# Mutating a minibinder against UPF0102 protein DB32_004213

The target is UPF0102 protein DB32_004213 from Myxococcota.

Target sequence: MLAMRTRAETGSEAEALVAAKLASQGFAILGRNVRVGRLELDVIARRGSMIVVCEVRARSSARIAEPVESIDRAKIARIRRATAQWLTTAGLGGVSVRFDAASVVFDQDPPRIEYYEEAF

Starting binder: MEFTEGDYKVRAERRIENGKAVYDIVIEAPKGQKFAFPSETDSEARVRRVAATAVHIIAEELAQ

Folding the sequences together gives this model.
């Protein structure tokens, strides 16, 4: 019997797996759980002049009724502001930013990653 | 810590960032490509599981 994962452990694992996927696509992982004020940016990655900020969700199943990557406008605005602030602090100019979302579903082994480029 | 998963070599080194334990994972494919990413966890057992899973994800990506 596999040991039960907590919600925090599952979230942390989901973020690492998304980071691994981005790394396999040639991205350098610049940070994870990056705190800007009271917001944490889940995964930040770079390939050339492109910065990807990816919001990660861990799910226990891919149930049909669950909204796929439902977008909270207030959170989107906060993520965009936090990203701009982080870029300034990091001294990164001349970059473009893409905001992605990923869902990691732990109903199988290995978990399935549903990846959405330019999700917001 | 170091181990292999299939033909892949895995290294994970622990550090503390903002009071939290983080492992910096480096996975080396058989042909020598290296993939690096962090995993936040305070457990070697968990980081081994995450890294082994990441090897399979990377292998699937490289096979495409």
């Amino acid at each position: 019997m596999l040991a039960m994962r907590t919600r925090a452990e599952t979230g942390s694992e989901a973020e690492a797996l998304v980071a691994a996927k981005l790394a396999s696509q040639g991205f350098a992982i610049l940070g994870r759980n990056v705190r800007v004020g009271r917001l944490e940016l889940d995964v930040i990655a770079r390939r050339g002049s492109m910065i990807v900020v990816c919001e990660v969700r861990a799910r226990s199943s891919a149930r049909i009724a669950e909204p796929v990557e439902s977008i909270d406008r207030a959170k989107i605005a906060r993520i965009r502001r936090a990203t701009a602030q982080w870029l300034t602090t990091a001294g990164l100019g001349g970059v473009s930013v893409r905001f992605d979302a990923a869902s990691v579903v732990f109903d199988q082994d290995p978990p399935r990653i549903e990846y959405y480029e330019e999700a917001f | 810590m170091e181990f292999t998963e299939g033909d892949y070599k895995v290294r994970a080194e622990r550090r503390i960032e903002n009071g939290k334990a983080v492992y910096d994972i480096v996975i080396e494919a058989p042909k020598g490509q290296k993939f690096a990413f962090p995993s936040e966890t305070d457990s070697e057992a968990r980081v081994r599981r995450v890294a082994a899973t990441a090897v399979h994800i990377i292998a699937e990506e490289l096979a495409q």

All structures here are computed models, so every effect on binding is a prediction rather than a measurement.

## 1. E2I

Glu2, on the binder's first strand, makes no lasting contact with the target. With isoleucine there, predicted affinity falls sharply, and the starting design remains the incumbent. The variant cannot be placed reliably on the target, a result the contacts don't explain.

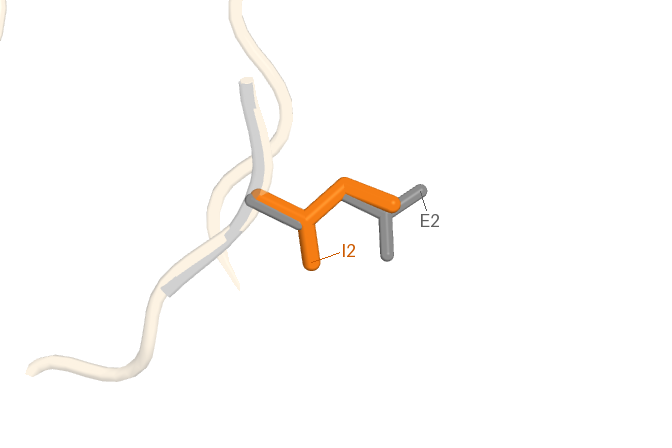
E2I overlaid on the earlier pose, with the old side chain gray and the new one orange; target residues, blue in these close-ups, are too distant to appear. Throughout, dashed lines are the polar contacts of just the one model drawn; the text follows the consensus of the predictions, so the two can differ.

## 2. P38H

Pro38, on the binder's fourth strand, rests against the target's Ile29 and Arg32. The histidine variant is predicted to bind much more weakly. His38 touches Arg32 and forms a backbone hydrogen bond to it, but the Ile29 contact disappears, and neighboring Phe37 loses the target's Ala19. Proline's compact, rigid ring probably suits this spot better than a polar side chain.

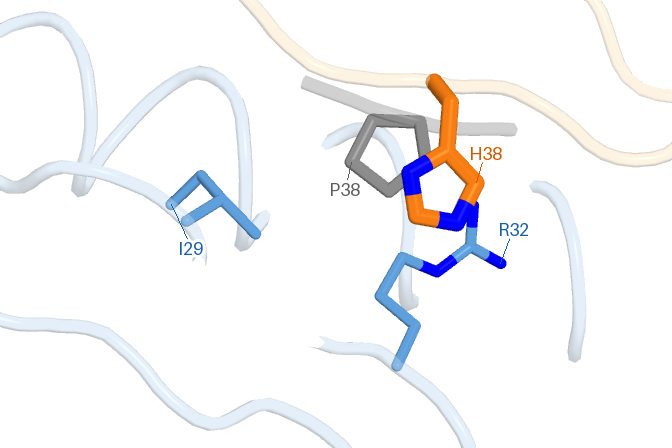
P38H beside target Ile29 and Arg32.

## 3. F37Q

Phe37, on the same strand, covers three alanines of a target helix: Ala16, Ala19 and Ala20. Glutamine has a strongly negative predicted effect, and no dependable binding mode emerges. Alanines leave a low, nonpolar surface that an aromatic ring can lie across, and a flexible amide is likely a poor substitute.

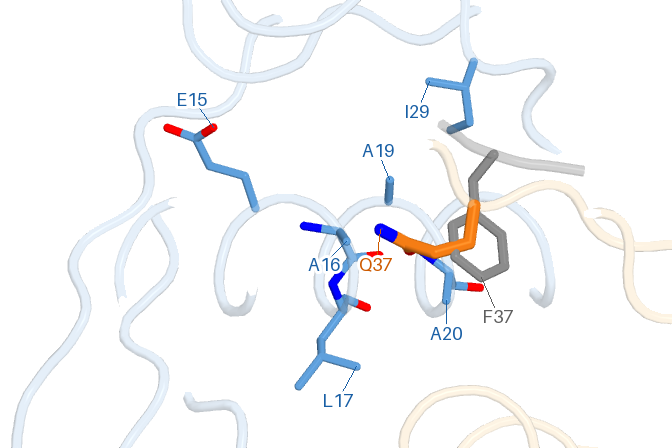
F37Q overlaid on the earlier pose, near target Ala16, Ala19 and Ala20.

## 4. R46Y

Arg46, in the binder's helix, lies against the target's Glu9 and forms a salt bridge with it. Predicted binding is greatly reduced with tyrosine, and the variant's position on the target is uncertain. The likely cost is the positive charge, since Glu9 and nearby Glu13 make this stretch of the target acidic.

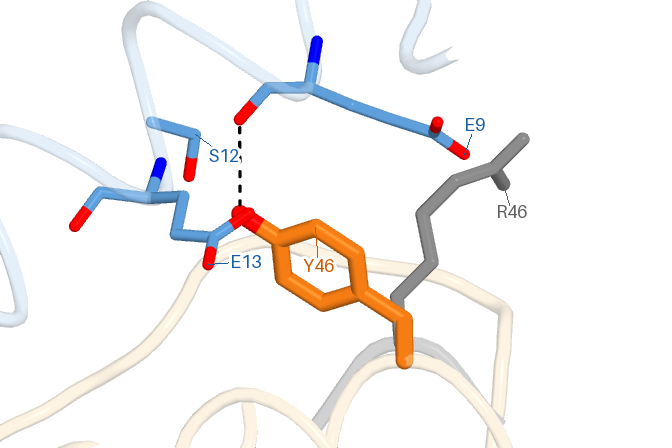
R46Y with target Glu9, Ser12 and Glu13.

## 5. R49N

One helical turn along, the binder's Arg49 forms a salt bridge with the target's Glu13 while sitting near the like-charged Arg5. With asparagine, predicted affinity falls steeply. The binder docks differently, and Asn49 has no stable partner. Losing the bridge apparently outweighs any relief from repulsion by Arg5.

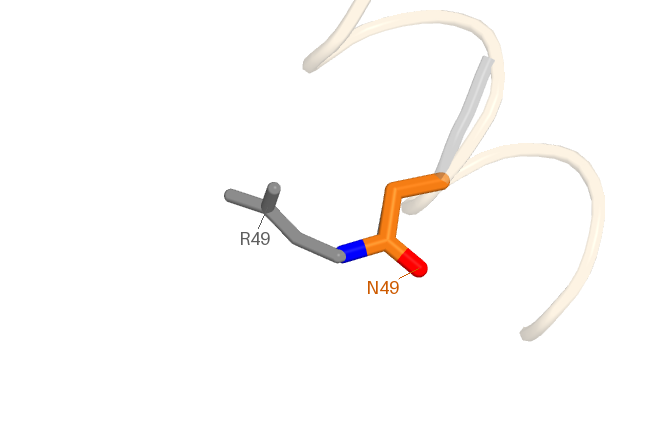
R49N with the old binder overlaid on the new pose and no target residue in range.

## 6. P38N

This mutation puts asparagine in place of the binder proline that contacts target Ile29 and Arg32. The predicted effect is again strongly negative, and this time the model finds no convincing arrangement. Both polar replacements suggest that proline's nonpolar surface, its restraint on the backbone, or both are needed.

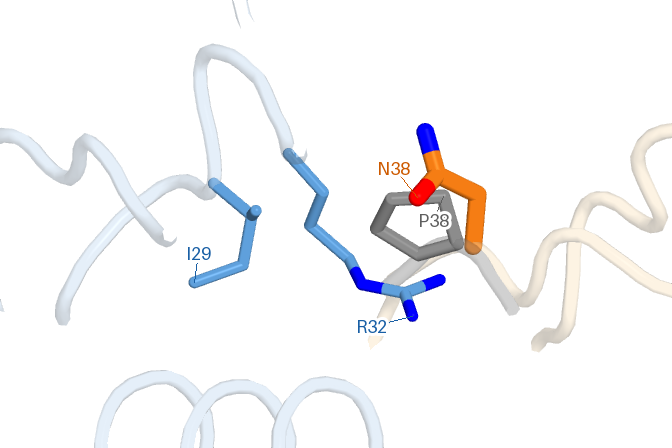
P38N next to target Ile29 and Arg32.

## 7. I57S

Ile57, late in the binder's helix, nestles among the target's Leu17, Lys21 and Ile113. The serine variant is predicted to bind far more weakly and has no well-defined placement. A small hydroxyl side chain presumably leaves this largely hydrophobic patch uncovered.

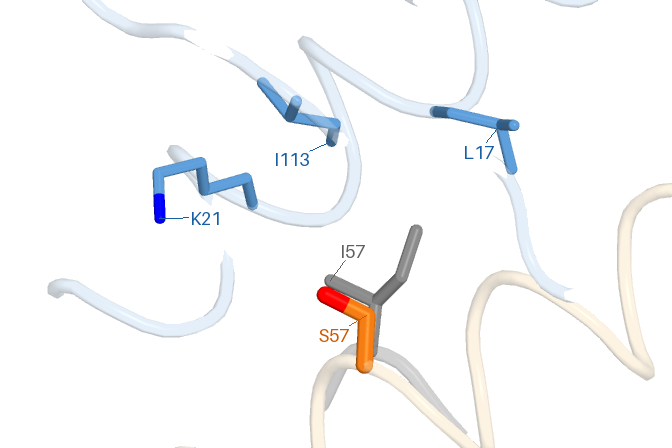
I57S overlaid on the earlier pose, with target Leu17, Lys21 and Ile113.

## 8. T53V

The binder's helical Thr53 touches target Leu17, and valine swaps its hydroxyl for a methyl. Predicted binding is heavily reduced. Yet Val53 keeps Leu17 and adds the target's Pro111, while the binder's His56 reaches Pro110. These contacts don't account for the loss, and they show that touching more of the target need not help.

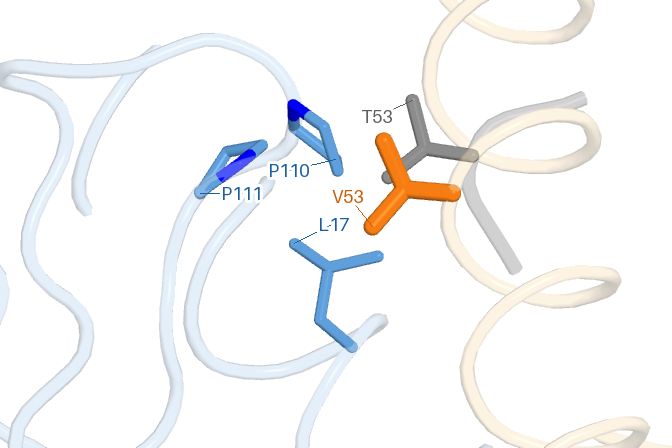
T53V with target Leu17, Pro110 and Pro111.

## 9. Q33E

Gln33, on the binder's fourth strand, has no persistent target contact. With glutamate, predicted affinity rises, and this variant becomes the incumbent. Glu33 finds no partner on the target either. An indirect effect of charge is possible, but the contacts offer no explanation.

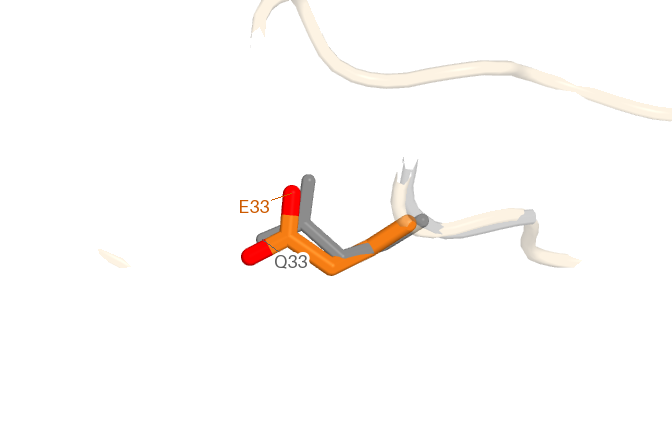
Q33E, with no target residue near enough to draw.

## 10. E40K

In the Q33E incumbent, Glu40 on the fourth strand makes a backbone hydrogen bond to the target's Ser12. Reversing its charge has a large negative effect on predicted binding. Lys40 keeps that bond and adds one to the backbone of target Arg32. A positive charge so close to that arginine probably costs more than the new bond returns.

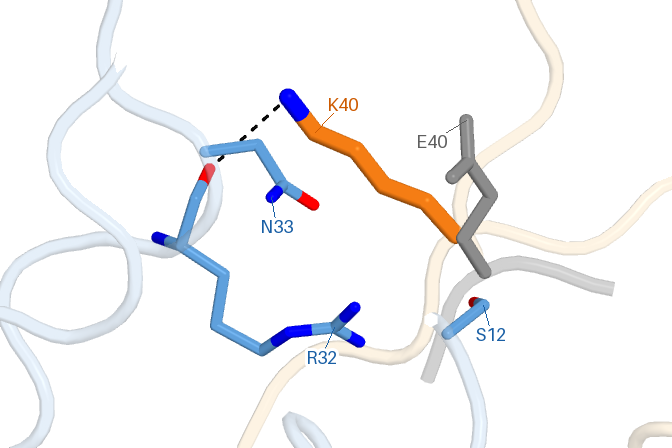
E40K with target Ser12, Arg32 and Asn33.

## 11. E2I

The binder's Glu2, still clear of the target, is changed to isoleucine again, now alongside Q33E. Predicted binding is essentially unchanged, so the incumbent stays. Ile2 makes no lasting contact, although the binder's Phe37 picks up target Ala16. The contrast with variant 1 warns that a result at a remote position may depend on the background or on uncertainty in the prediction.

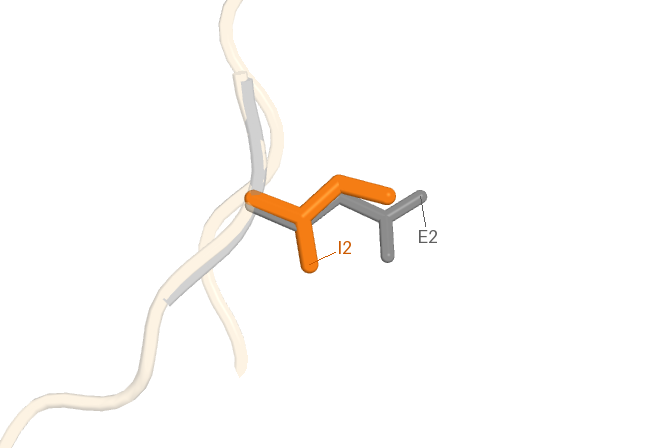
E2I in the Q33E background, with no target residue in range.

## 12. A36K

Ala36, between two phenylalanines on the binder's fourth strand, only grazes the target's Ala23 and Ile29. The lysine variant is predicted to bind more tightly, making Q33E/A36K the incumbent. Lys36 brushes the same residues just as lightly, so no new contact explains the gain.

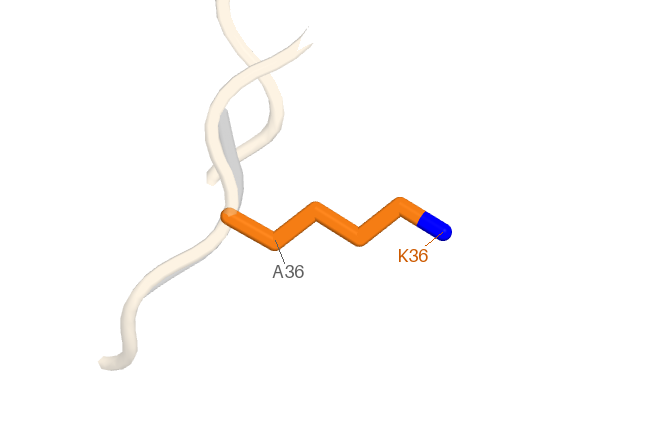
A36K, with no target residue close enough to show.

## 13. E40Q

In this incumbent, the binder's Glu40 hydrogen-bonds to target Asn33 and makes its backbone bond to Ser12. With glutamine, predicted affinity falls. Gln40 retains the Ser12 bond and leans on Arg32 but loses Asn33, while the binder's Glu61 gains a hydrogen bond to target Gln25. A neutral residue costs something and a positive one cost much more, suggesting that negative charge is favored near Arg32.

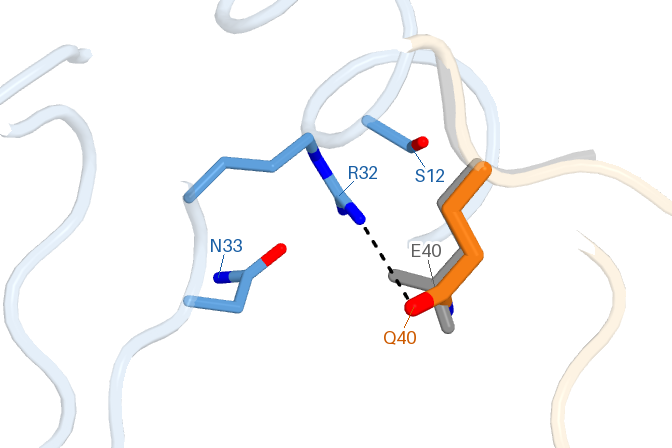
E40Q beside target Ser12, Arg32 and Asn33.

## 14. R49E

Here glutamate replaces the binder's Arg49, which pairs with target Glu13 and sits close to Arg5. Predicted binding is sharply reduced. Glu49 holds no stable contact, and the binder's Arg46 no longer lies against Glu9. An acid might have paired with Arg5, but this result and R49N both suggest that the target's glutamates dominate here.

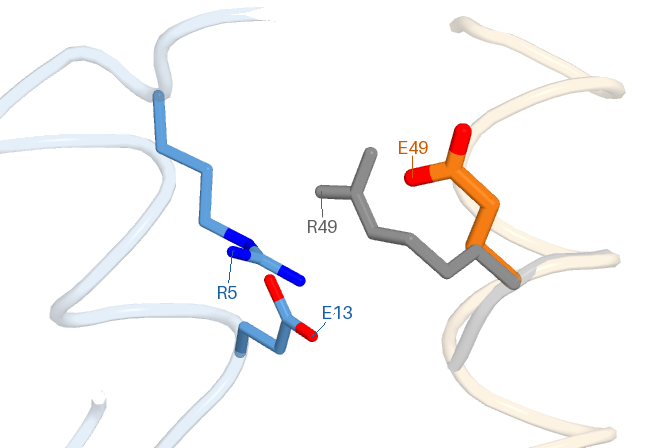
R49E with target Arg5 and Glu13.

## 15. S39F

Ser39, on the binder's fourth strand, makes only glancing contact with target Ala16. Predicted binding is improved with phenylalanine, and Q33E/A36K/S39F takes over as the incumbent.

The ring sits against the target's Ser12, Glu13 and Ala16, probably filling space that serine left open. Nearby, the binder's Glu40 settles against Arg32, and its Arg46 gains a salt bridge to Glu13 while moving close to the like-charged Arg5. At the far end, the binder's Glu61 loses its contact and salt bridge with Lys21, so that pairing seems dispensable.

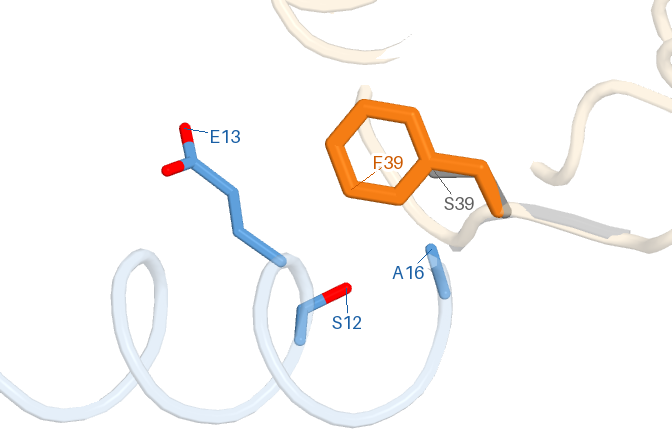
S39F with target Ser12, Glu13 and Ala16.

## 16. I57F

The binder's Ile57, in contact with target Leu17, Lys21 and Ile113, now becomes phenylalanine. Predicted affinity holds about level, and the isoleucine stays. Phe57 keeps Leu17 and Ile113 but gives up Lys21, while the binder's His56 meets target Pro110. Taken with I57S, this suggests that the site needs hydrophobic bulk but tolerates different shapes.

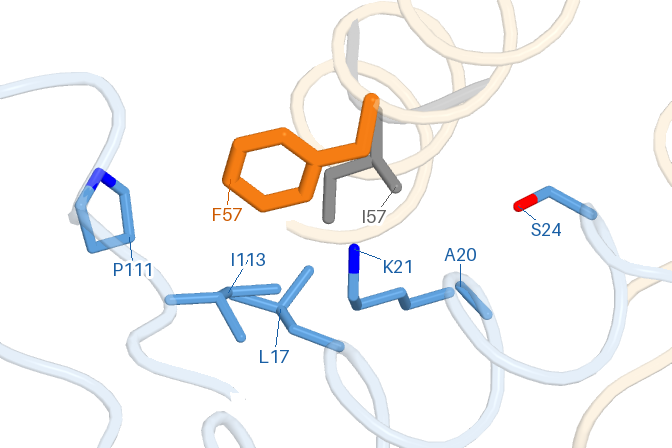
I57F among target residues including Leu17, Lys21 and Ile113.

## 17. I58W

Ile58, next along the binder's helix, rests on the target's Ser24. The tryptophan variant is predicted to bind more weakly and is not kept. Trp58 still touches Ser24, but the binder's Ile57 loses Leu17, and its Glu61 trades contact with Ser24 for a salt bridge to Lys21. The large ring may nudge the helix away from its hydrophobic seat.

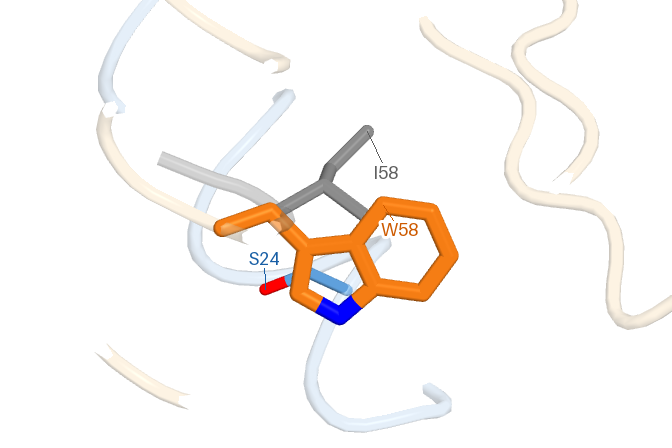
I58W beside target Ser24.

## 18. A45E

Ala45, in the binder's helix, has no regular contact with the target. The predicted effect of glutamate is neutral, leaving the incumbent in place. Glu45 also lacks a partner, though neighboring Arg46 now touches target Arg5. Position 45 likely lies too far outside the interface for this charge to matter much.

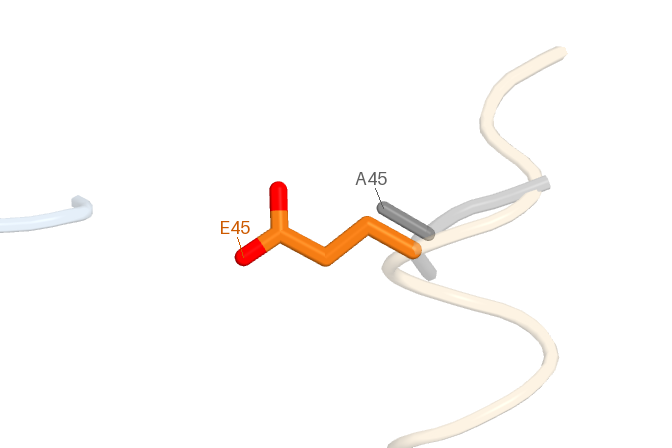
A45E, with no target residue within drawing range.

## 19. F35H

Phe35, on the binder's fourth strand, lies against target Ala23 and Ser24. With histidine, predicted binding is about the same, and the mutation is not carried forward. His35 keeps only Ser24, while the binder's Glu61 forms a salt bridge with Lys21 and a hydrogen bond with Gln25. Either those gains offset the loss, or this edge of the interface simply accepts a smaller, more polar ring.

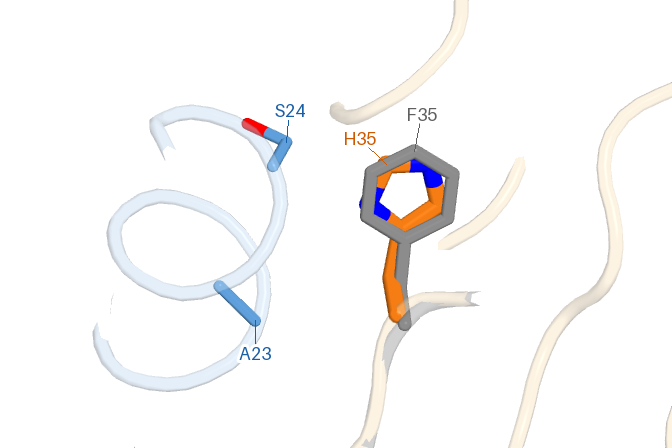
F35H with target Ala23 and Ser24.

## The best design and what the predictions favor

The best design is Q33E/A36K/S39F. It has a confidently modeled interface and is predicted to bind far more tightly than the starting binder.

Final sequence: MEFTEGDYKVRAERRIENGKAVYDIVIEAPKGEKFKFPFETDSEARVRRVAATAVHIIAEELAQ

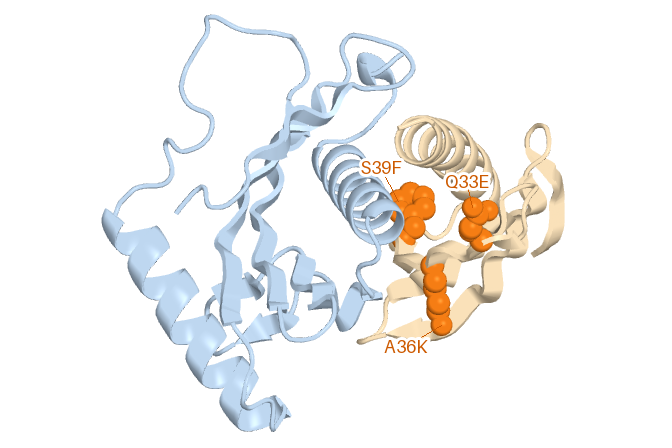
The final complex, with the target pale blue, the binder pale orange and the mutated side chains as orange spheres.

The predictions favor a binder that covers the target's helix with nonpolar side chains. On the binder's fourth strand, that means Phe37 over the alanines, Phe39 against Ser12, Glu13 and Ala16, and Pro38 beside Ile29 and Arg32. On the binder's helix, position 57 needs a sizable hydrophobe for Leu17 and Ile113, while threonine is preferred at 53 and isoleucine at 58.

Charge should complement the target. Binder Arg46 and Arg49 are favored near Glu9 and Glu13, although only Arg46 bridges to them in the final model. Binder Glu40 is favored beside Arg32, and in that model both it and the binder's Glu17 form salt bridges with this arginine. Glu33 and Lys36 help for reasons the contacts leave open, while positions 35 and 45 tolerate the substitutions tried.

The predictions argue against polar replacements at 37, 38 and 57, removing the charges at 40, 46 or 49, valine at 53, and a side chain as bulky as tryptophan at 58.